Mutating a minibinder against the ADP-ribose pyrophosphatase YjhB

The target is YjhB, a NUDIX family ADP-ribose pyrophosphatase from Actinomycetes: MTTPEPFRPHVGVHLILVEAGKVLLLLRANTGFADGSWSVPGGCLDAGETLPEGAAREAREELGIVIDPADLTFAGLCHHADPDGQARIGVFFAATRWAGEPVNAEPTKCDKIDWFGLDDLPDDVVAYIRTGIDAFRRNETFTLDGWQDRRAA

The starting design is an 89-residue minibinder: SALEERAGRAFVERVDARGFPEPLREALSREIVFDFARKVRRVVPDPEERRALFRLFLRQRAARAMGPGDPEGERAVEAIIEAFRPYLQ

In silico complex, binder last:
Amino acid sequence: MTTPEPFRPHVGVHLILVEAGKVLLLLRANTGFADGSWSVPGGCLDAGETLPEGAAREAREELGIVIDPADLTFAGLCHHADPDGQARIGVFFAATRWAGEPVNAEPTKCDKIDWFGLDDLPDDVVAYIRTGIDAFRRNETFTLDGWQDRRAA
Amino acid sequence: SALEERAGRAFVERVDARGFPEPLREALSREIVFDFARKVRRVVPDPEERRALFRLFLRQRAARAMGPGDPEGERAVEAIIEAFRPYLQ
């Protein structure tokens, strides 16, 4: 007799980097998921780090900038579901200051980075990322995305 | 601190004394370089990662001032890396 493994949801950390009313987006390429869509900097939380530390680490890895975790502000949480039943807890942090200038530091997985108005995002942003950014704009701290598609096929 | 004083002396010897072009001296001034070095030392625990981020920062600024791959820019970047090596360990 065996006890089932506890469910372990995926946790993603995401950065809303704001400068002059704009947010930094990355155009996904060669990742195998949502390639050709814009996203924010971010990735999976690693073992042994806090959520702000994970967000700061992703900023270093993807953009080559240094953000003090203490300078990150909680910007909300999006609990999103993929059509295939995979679910993710996406935690968003906002920042308005960092050291260094953002560059595309992972060019094999990102075609380019660019700044977009918070009220003028491109049409092809990853859905739960758009939900997270829109929630940040509205000061909504909790959102759901994609759960209406969970009905059996 | 003793490490900052050491880095400052090394900056004078390896960078200021070299007479780099004015755009490079402005882009990689002592104040700008120290501000970044302090932040990366405080935030980034791994010394190898510290040096990689420091190099990226310096190369970006040098390239903006002198153009990508400019020999004077590359020399300034390497001189500053050496000056700050003990500080970033």

The site is mostly loop, taking in the target's Gly64 to Asp68 and Ala99 to Val103, with Arg60 on an adjoining helix. From the binder's third helix, Phe36, Val40 and Val43 gather around the target's Val66, while Arg42 pairs with the target's Asp68. The fourth helix runs from the target's Arg60, past Gly64, to Glu101 and Val103. All structures and binding outcomes here come from computation, and none has been measured.

The first candidate carries Leu53Gln and is predicted to bind far more weakly than the starting design. Leu53, in the binder's fourth helix, rests against the target's Arg60 and Gly64, and with glutamine the model finds no convincing placement for the binder. A polar amide is probably a poor replacement for a hydrocarbon that covers backbone and the stem of an arginine.

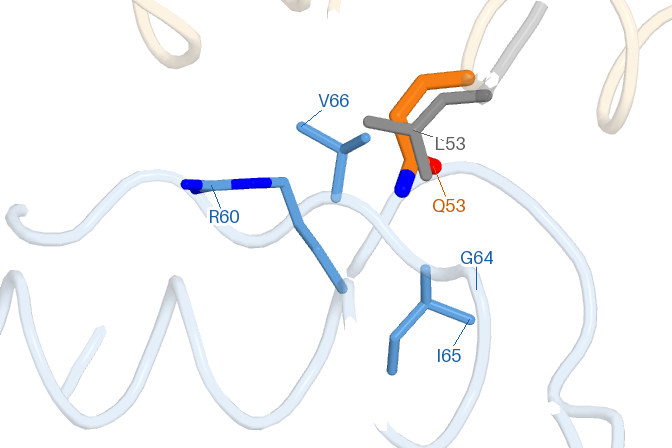
Leu53Gln is shown with the old side chain in gray, the new one in orange, and the target's Arg60, Gly64, Ile65 and Val66 in blue. The close-ups each come from a single predicted structure, whose polar contacts are dashed; the text goes by what most predictions agree on, which may be fewer bonds.

Leu56Tyr, one helical turn along, gives a large predicted loss. The leucine touches the target's Gly64 and Val103, and a tyrosine ring may be too big for that space, though there is no reliable structure to check this against.

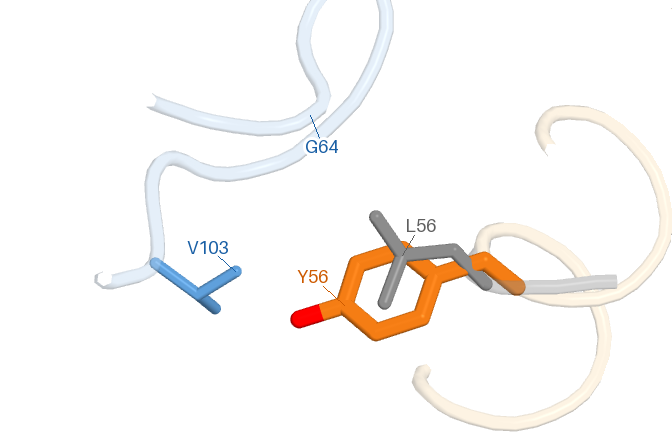
Leu56Tyr appears beside the target's Gly64 and Val103.

Combining Leu53Phe with Gln60Glu leaves the design far behind in the prediction. The binder's Gln60 hydrogen bonds to the backbone of the target's Glu101 and leans on Val103. Glutamate cannot donate such a bond and brings like charges together, while phenylalanine could crowd the target's Gly64. The new contacts are uncertain, and either mutation could be responsible.

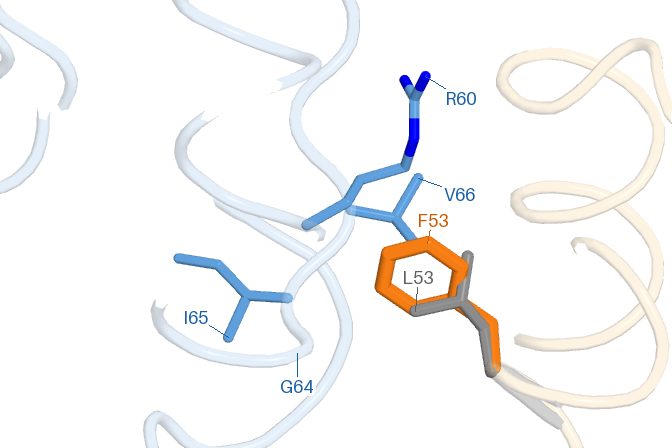
Leu53Phe is overlaid on the earlier pose, near the target's Arg60, Gly64 and Val66.

Val44Tyr is predicted to destabilize the complex severely. Val44 sits in the loop between the binder's third and fourth helices, against the target's Arg60. The variant has no well-defined binding mode, perhaps because this corner cannot accommodate a large ring.

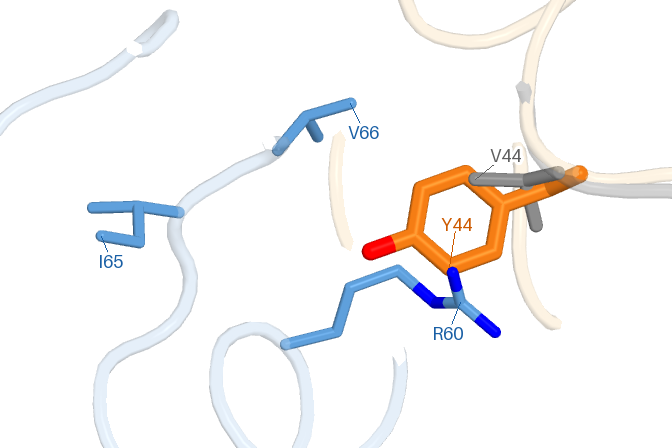
Val44Tyr is overlaid on the earlier pose, with the target's Arg60, Ile65 and Val66.

With Glu49Asp and Phe57Met together, the design is much less likely to bind, by the model. In the binder's fourth helix, Glu49 forms a salt bridge with the target's Arg60, and Phe57 covers the target's Gly100. Aspartate keeps the charge but shortens the reach, and methionine gives up the flat ring. Without a dependable pose or separate mutations, their effects cannot be told apart.

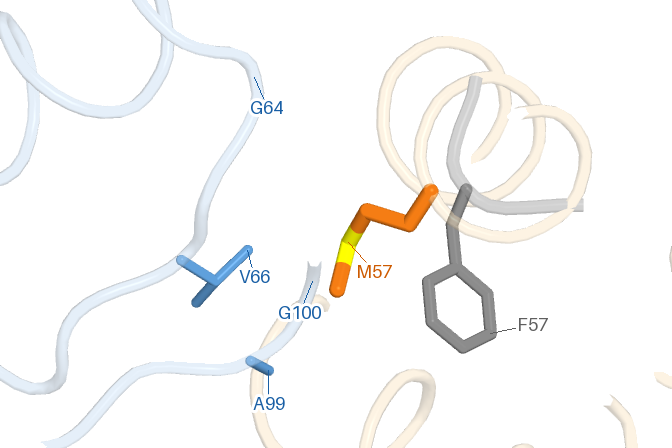
Phe57Met is shown among the target's Gly64, Val66, Ala99 and Gly100.

The pair Glu49Ala and Arg64Asp also brings a large predicted loss, with no clear docking position. Alanine cannot form the bridge to the target's Arg60. The binder's Arg64 only grazes the target's Glu101, but an aspartate there might repel it, so both mutations are suspects.

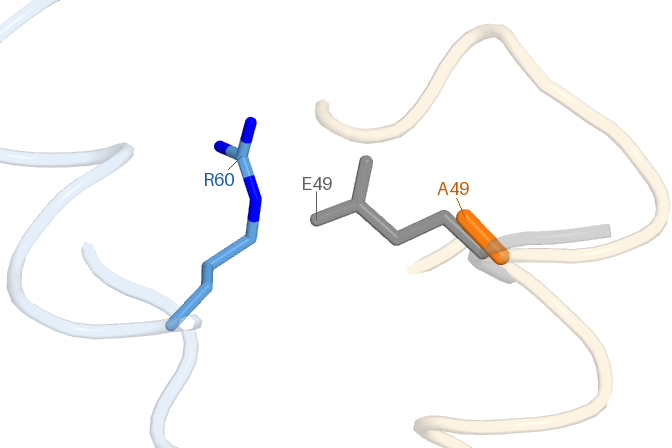
Glu49Ala is overlaid on the earlier pose, opposite the target's Arg60.

Phe36Gln comes out far behind in the prediction. The binder's ring spans the target's Val66, Ala99 and Gly100, linking the loops of the site. Glutamine yields no trustworthy complex, presumably because it cannot supply that broad nonpolar face.

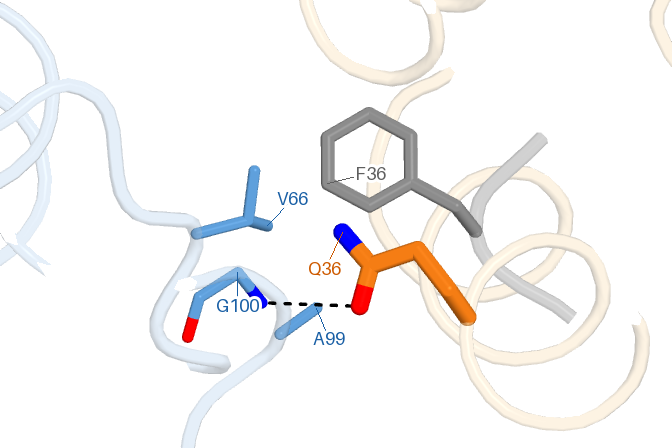
Phe36Gln appears with the target's Val66, Ala99 and Gly100.

The Val43Gly candidate is predicted to bind much more weakly, and its placement is unresolved. Val43 lies against the target's Val66 and Asp68. Glycine removes the side chain that does this and may also loosen the binder's third helix.

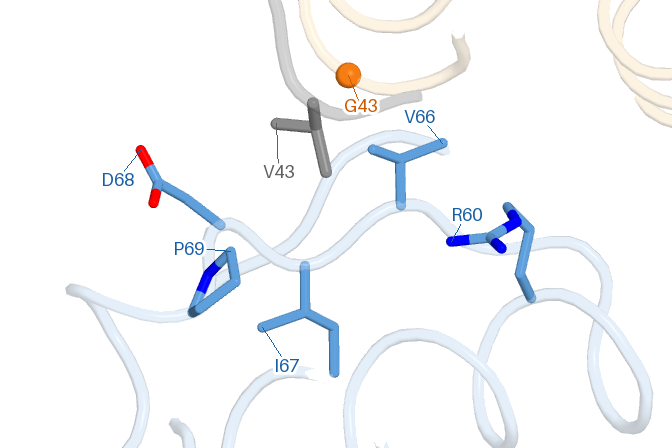
Val43Gly is shown with the target's Arg60 and the stretch from Val66 to Pro69.

Gln60Leu produces a large predicted loss. Leucine could in principle still touch the target's Val103, but its side chain cannot hydrogen bond to Glu101 as glutamine does. No credible pose emerges, which suggests that the polar contact matters.

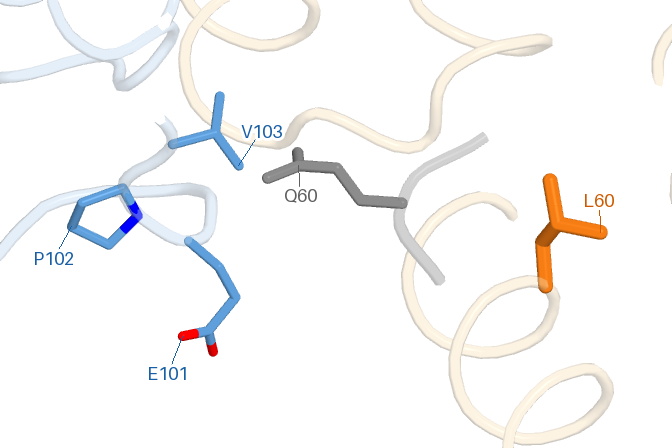
Gln60Leu is overlaid on the earlier pose, beside the target's Glu101, Pro102 and Val103.

By the model, Val44Asp makes binding far less likely. An acid near the target's Arg60 might look attractive, yet no stable arrangement appears in place of the valine's contact. The cost of stripping water from a carboxylate may outweigh any attraction.

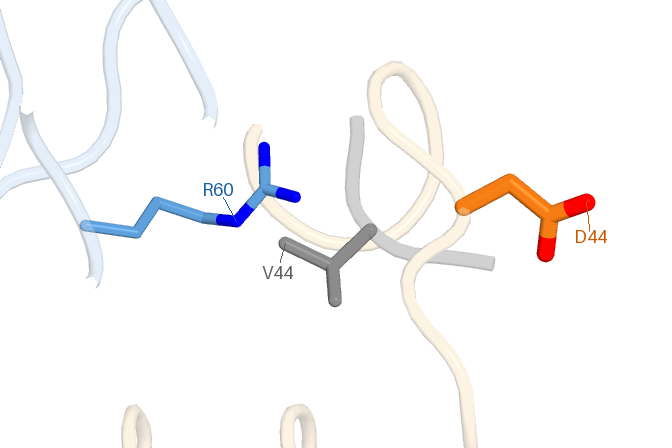
Val44Asp is shown next to the target's Arg60.

Val44Lys together with Leu53Asn is predicted to destabilize the complex greatly. Both original side chains offer nonpolar surface to the target's Arg60. Lysine would put a like charge beside it, and asparagine is short and polar, but the geometry is too uncertain to blame either one. The starting design remains the best design so far.

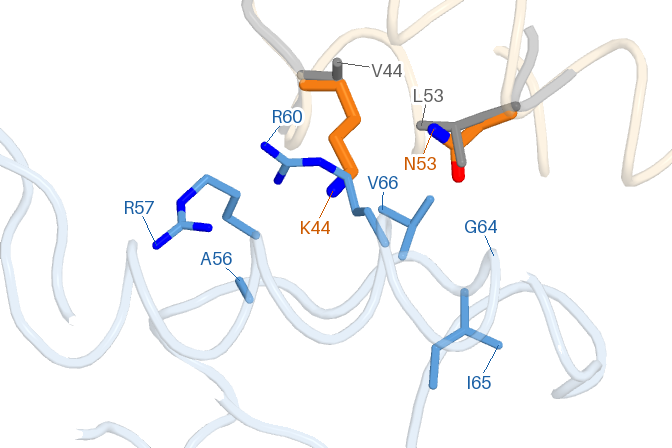
Leu53Asn and Val44Lys are overlaid on the earlier pose, with target residues including Arg60, Gly64 and Val66.

Gln60His is predicted to bind far more tightly and becomes the best design so far. Where glutamine bonds to the backbone of the target's Glu101, histidine both hydrogen bonds to that residue and packs against it, while keeping the contact with Val103. Elsewhere, the binder's Arg61 gains a salt bridge to Glu101, and its Leu56 loses touch with the target's Gly64. The imidazole plausibly suits this spot because it combines a flat packing surface with the polarity that leucine lacks.

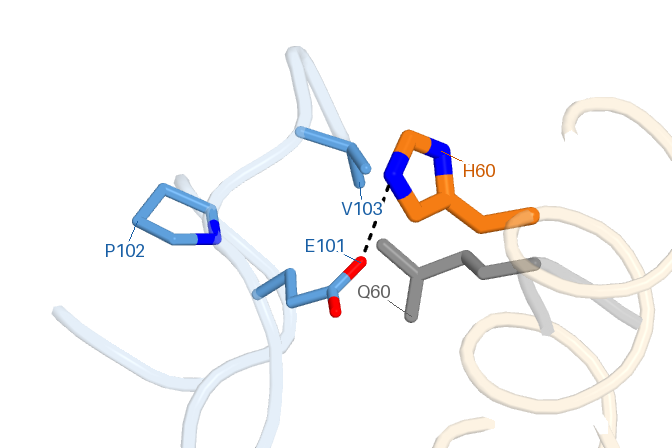
Gln60His appears with the target's Glu101, Pro102 and Val103.

Glu49Trp, added to the His60 design, falls far behind it in the prediction. Tryptophan cannot replace the salt bridge to the target's Arg60, and the model no longer settles on a pose. Every candidate that alters Glu49 fares badly, consistent with a need for its charge and reach, although bulk may contribute here.

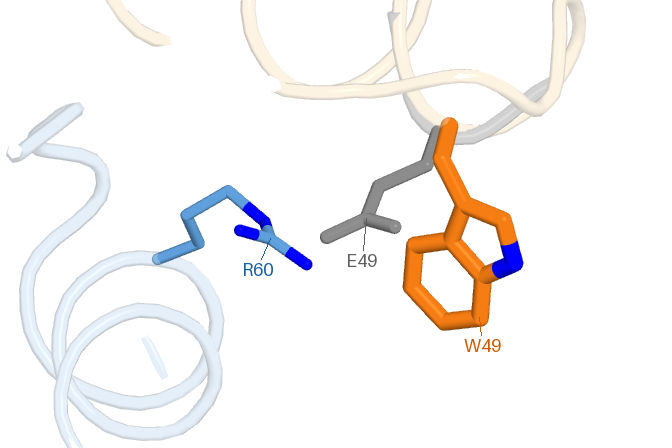
Glu49Trp is overlaid on the earlier pose, beside the target's Arg60.

Phe57Gln gives a predicted gain and joins His60 in the best design so far. Like the phenylalanine, the glutamine lies on the target's Gly100, but it also hydrogen bonds to the backbone of Gly64 and Glu101. The binder's Val44 picks up a contact with the target's Val66 as well. Loops often leave backbone groups free for bonding, which probably explains why an amide helps here, though the same substitution hurts at the binder's Phe36.

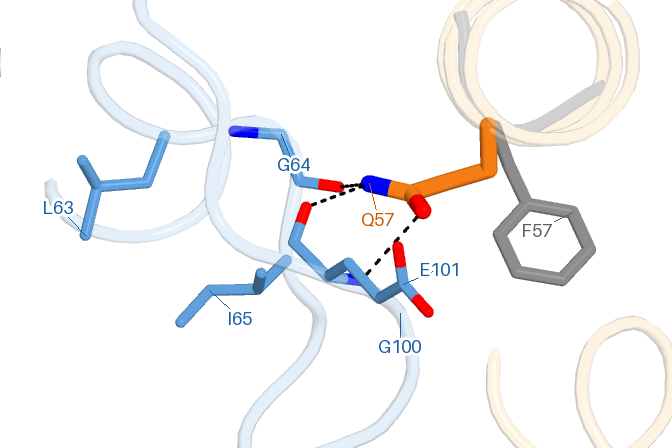
Phe57Gln is shown among the target's Leu63, Gly64, Ile65, Gly100 and Glu101.

The candidate adding Lys39Glu and Arg59Glu comes out ahead in the prediction, and both mutations are kept. Lys39, in the binder's third helix, touches the target's Val66 and Ala99, whereas glutamate touches only Ala99. Binder position 59 makes no lasting contact before or after. The contacts do not explain the gain, and neither mutation can be credited alone.

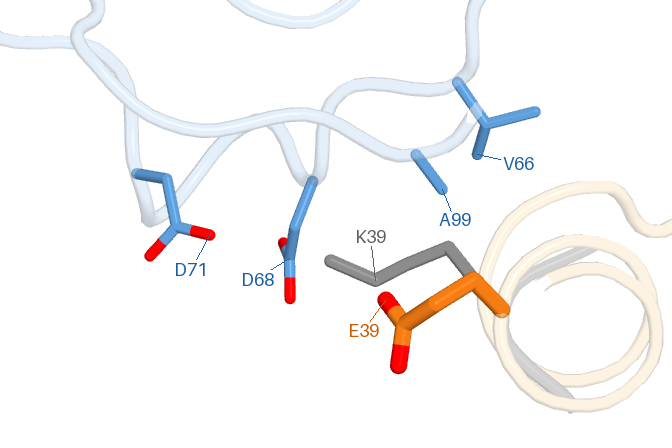
Lys39Glu appears with the target's Val66, Asp68, Asp71 and Ala99.

The best design overall carries Lys39Glu, Phe57Gln, Arg59Glu and Gln60His. Its interface is modelled with confidence, and it is predicted to bind far more tightly than the start. Its sequence is: SALEERAGRAFVERVDARGFPEPLREALSREIVFDFAREVRRVVPDPEERRALFRLQLEHRAARAMGPGDPEGERAVEAIIEAFRPYLQ

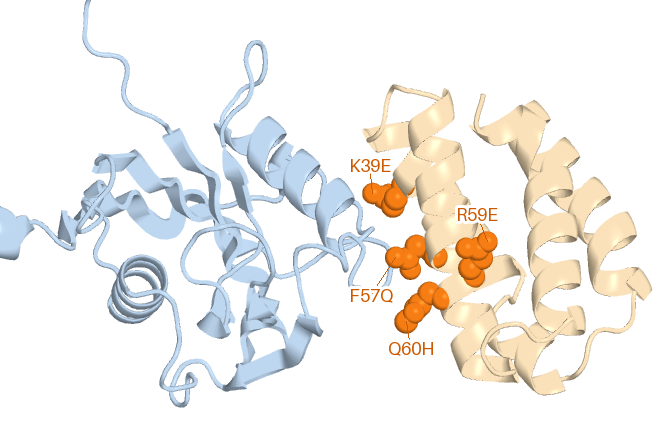
The whole final complex is shown with the target in pale blue, the binder in pale orange, and the side chains that differ from the start as orange spheres.

For this target, the predictions favor a binder with closely fitted nonpolar side chains: Phe36 over the target's Val66, Ala99 and Gly100, valines at 43 and 44 beside Val66, Leu53 against Arg60 and Gly64, and Leu56 on Val103. Complementary charges surround these in the final model. The binder's Glu49 pairs with the target's Arg60, its Arg42 with Asp68, and its Arg61 and Arg64 with Glu101.

The clearest predicted gains come from side chains that both pack and hydrogen bond along the target's loops, namely histidine at binder position 60 and glutamine at 57. Glutamates at 39 and 59 are favored as a pair, for reasons that remain unclear. The predictions argue against making binder positions 36, 44 or 53 polar, putting large rings at 44, 49 or 56, removing the side chain at 43, or giving up the salt bridge at 49 or the hydrogen bond at 60.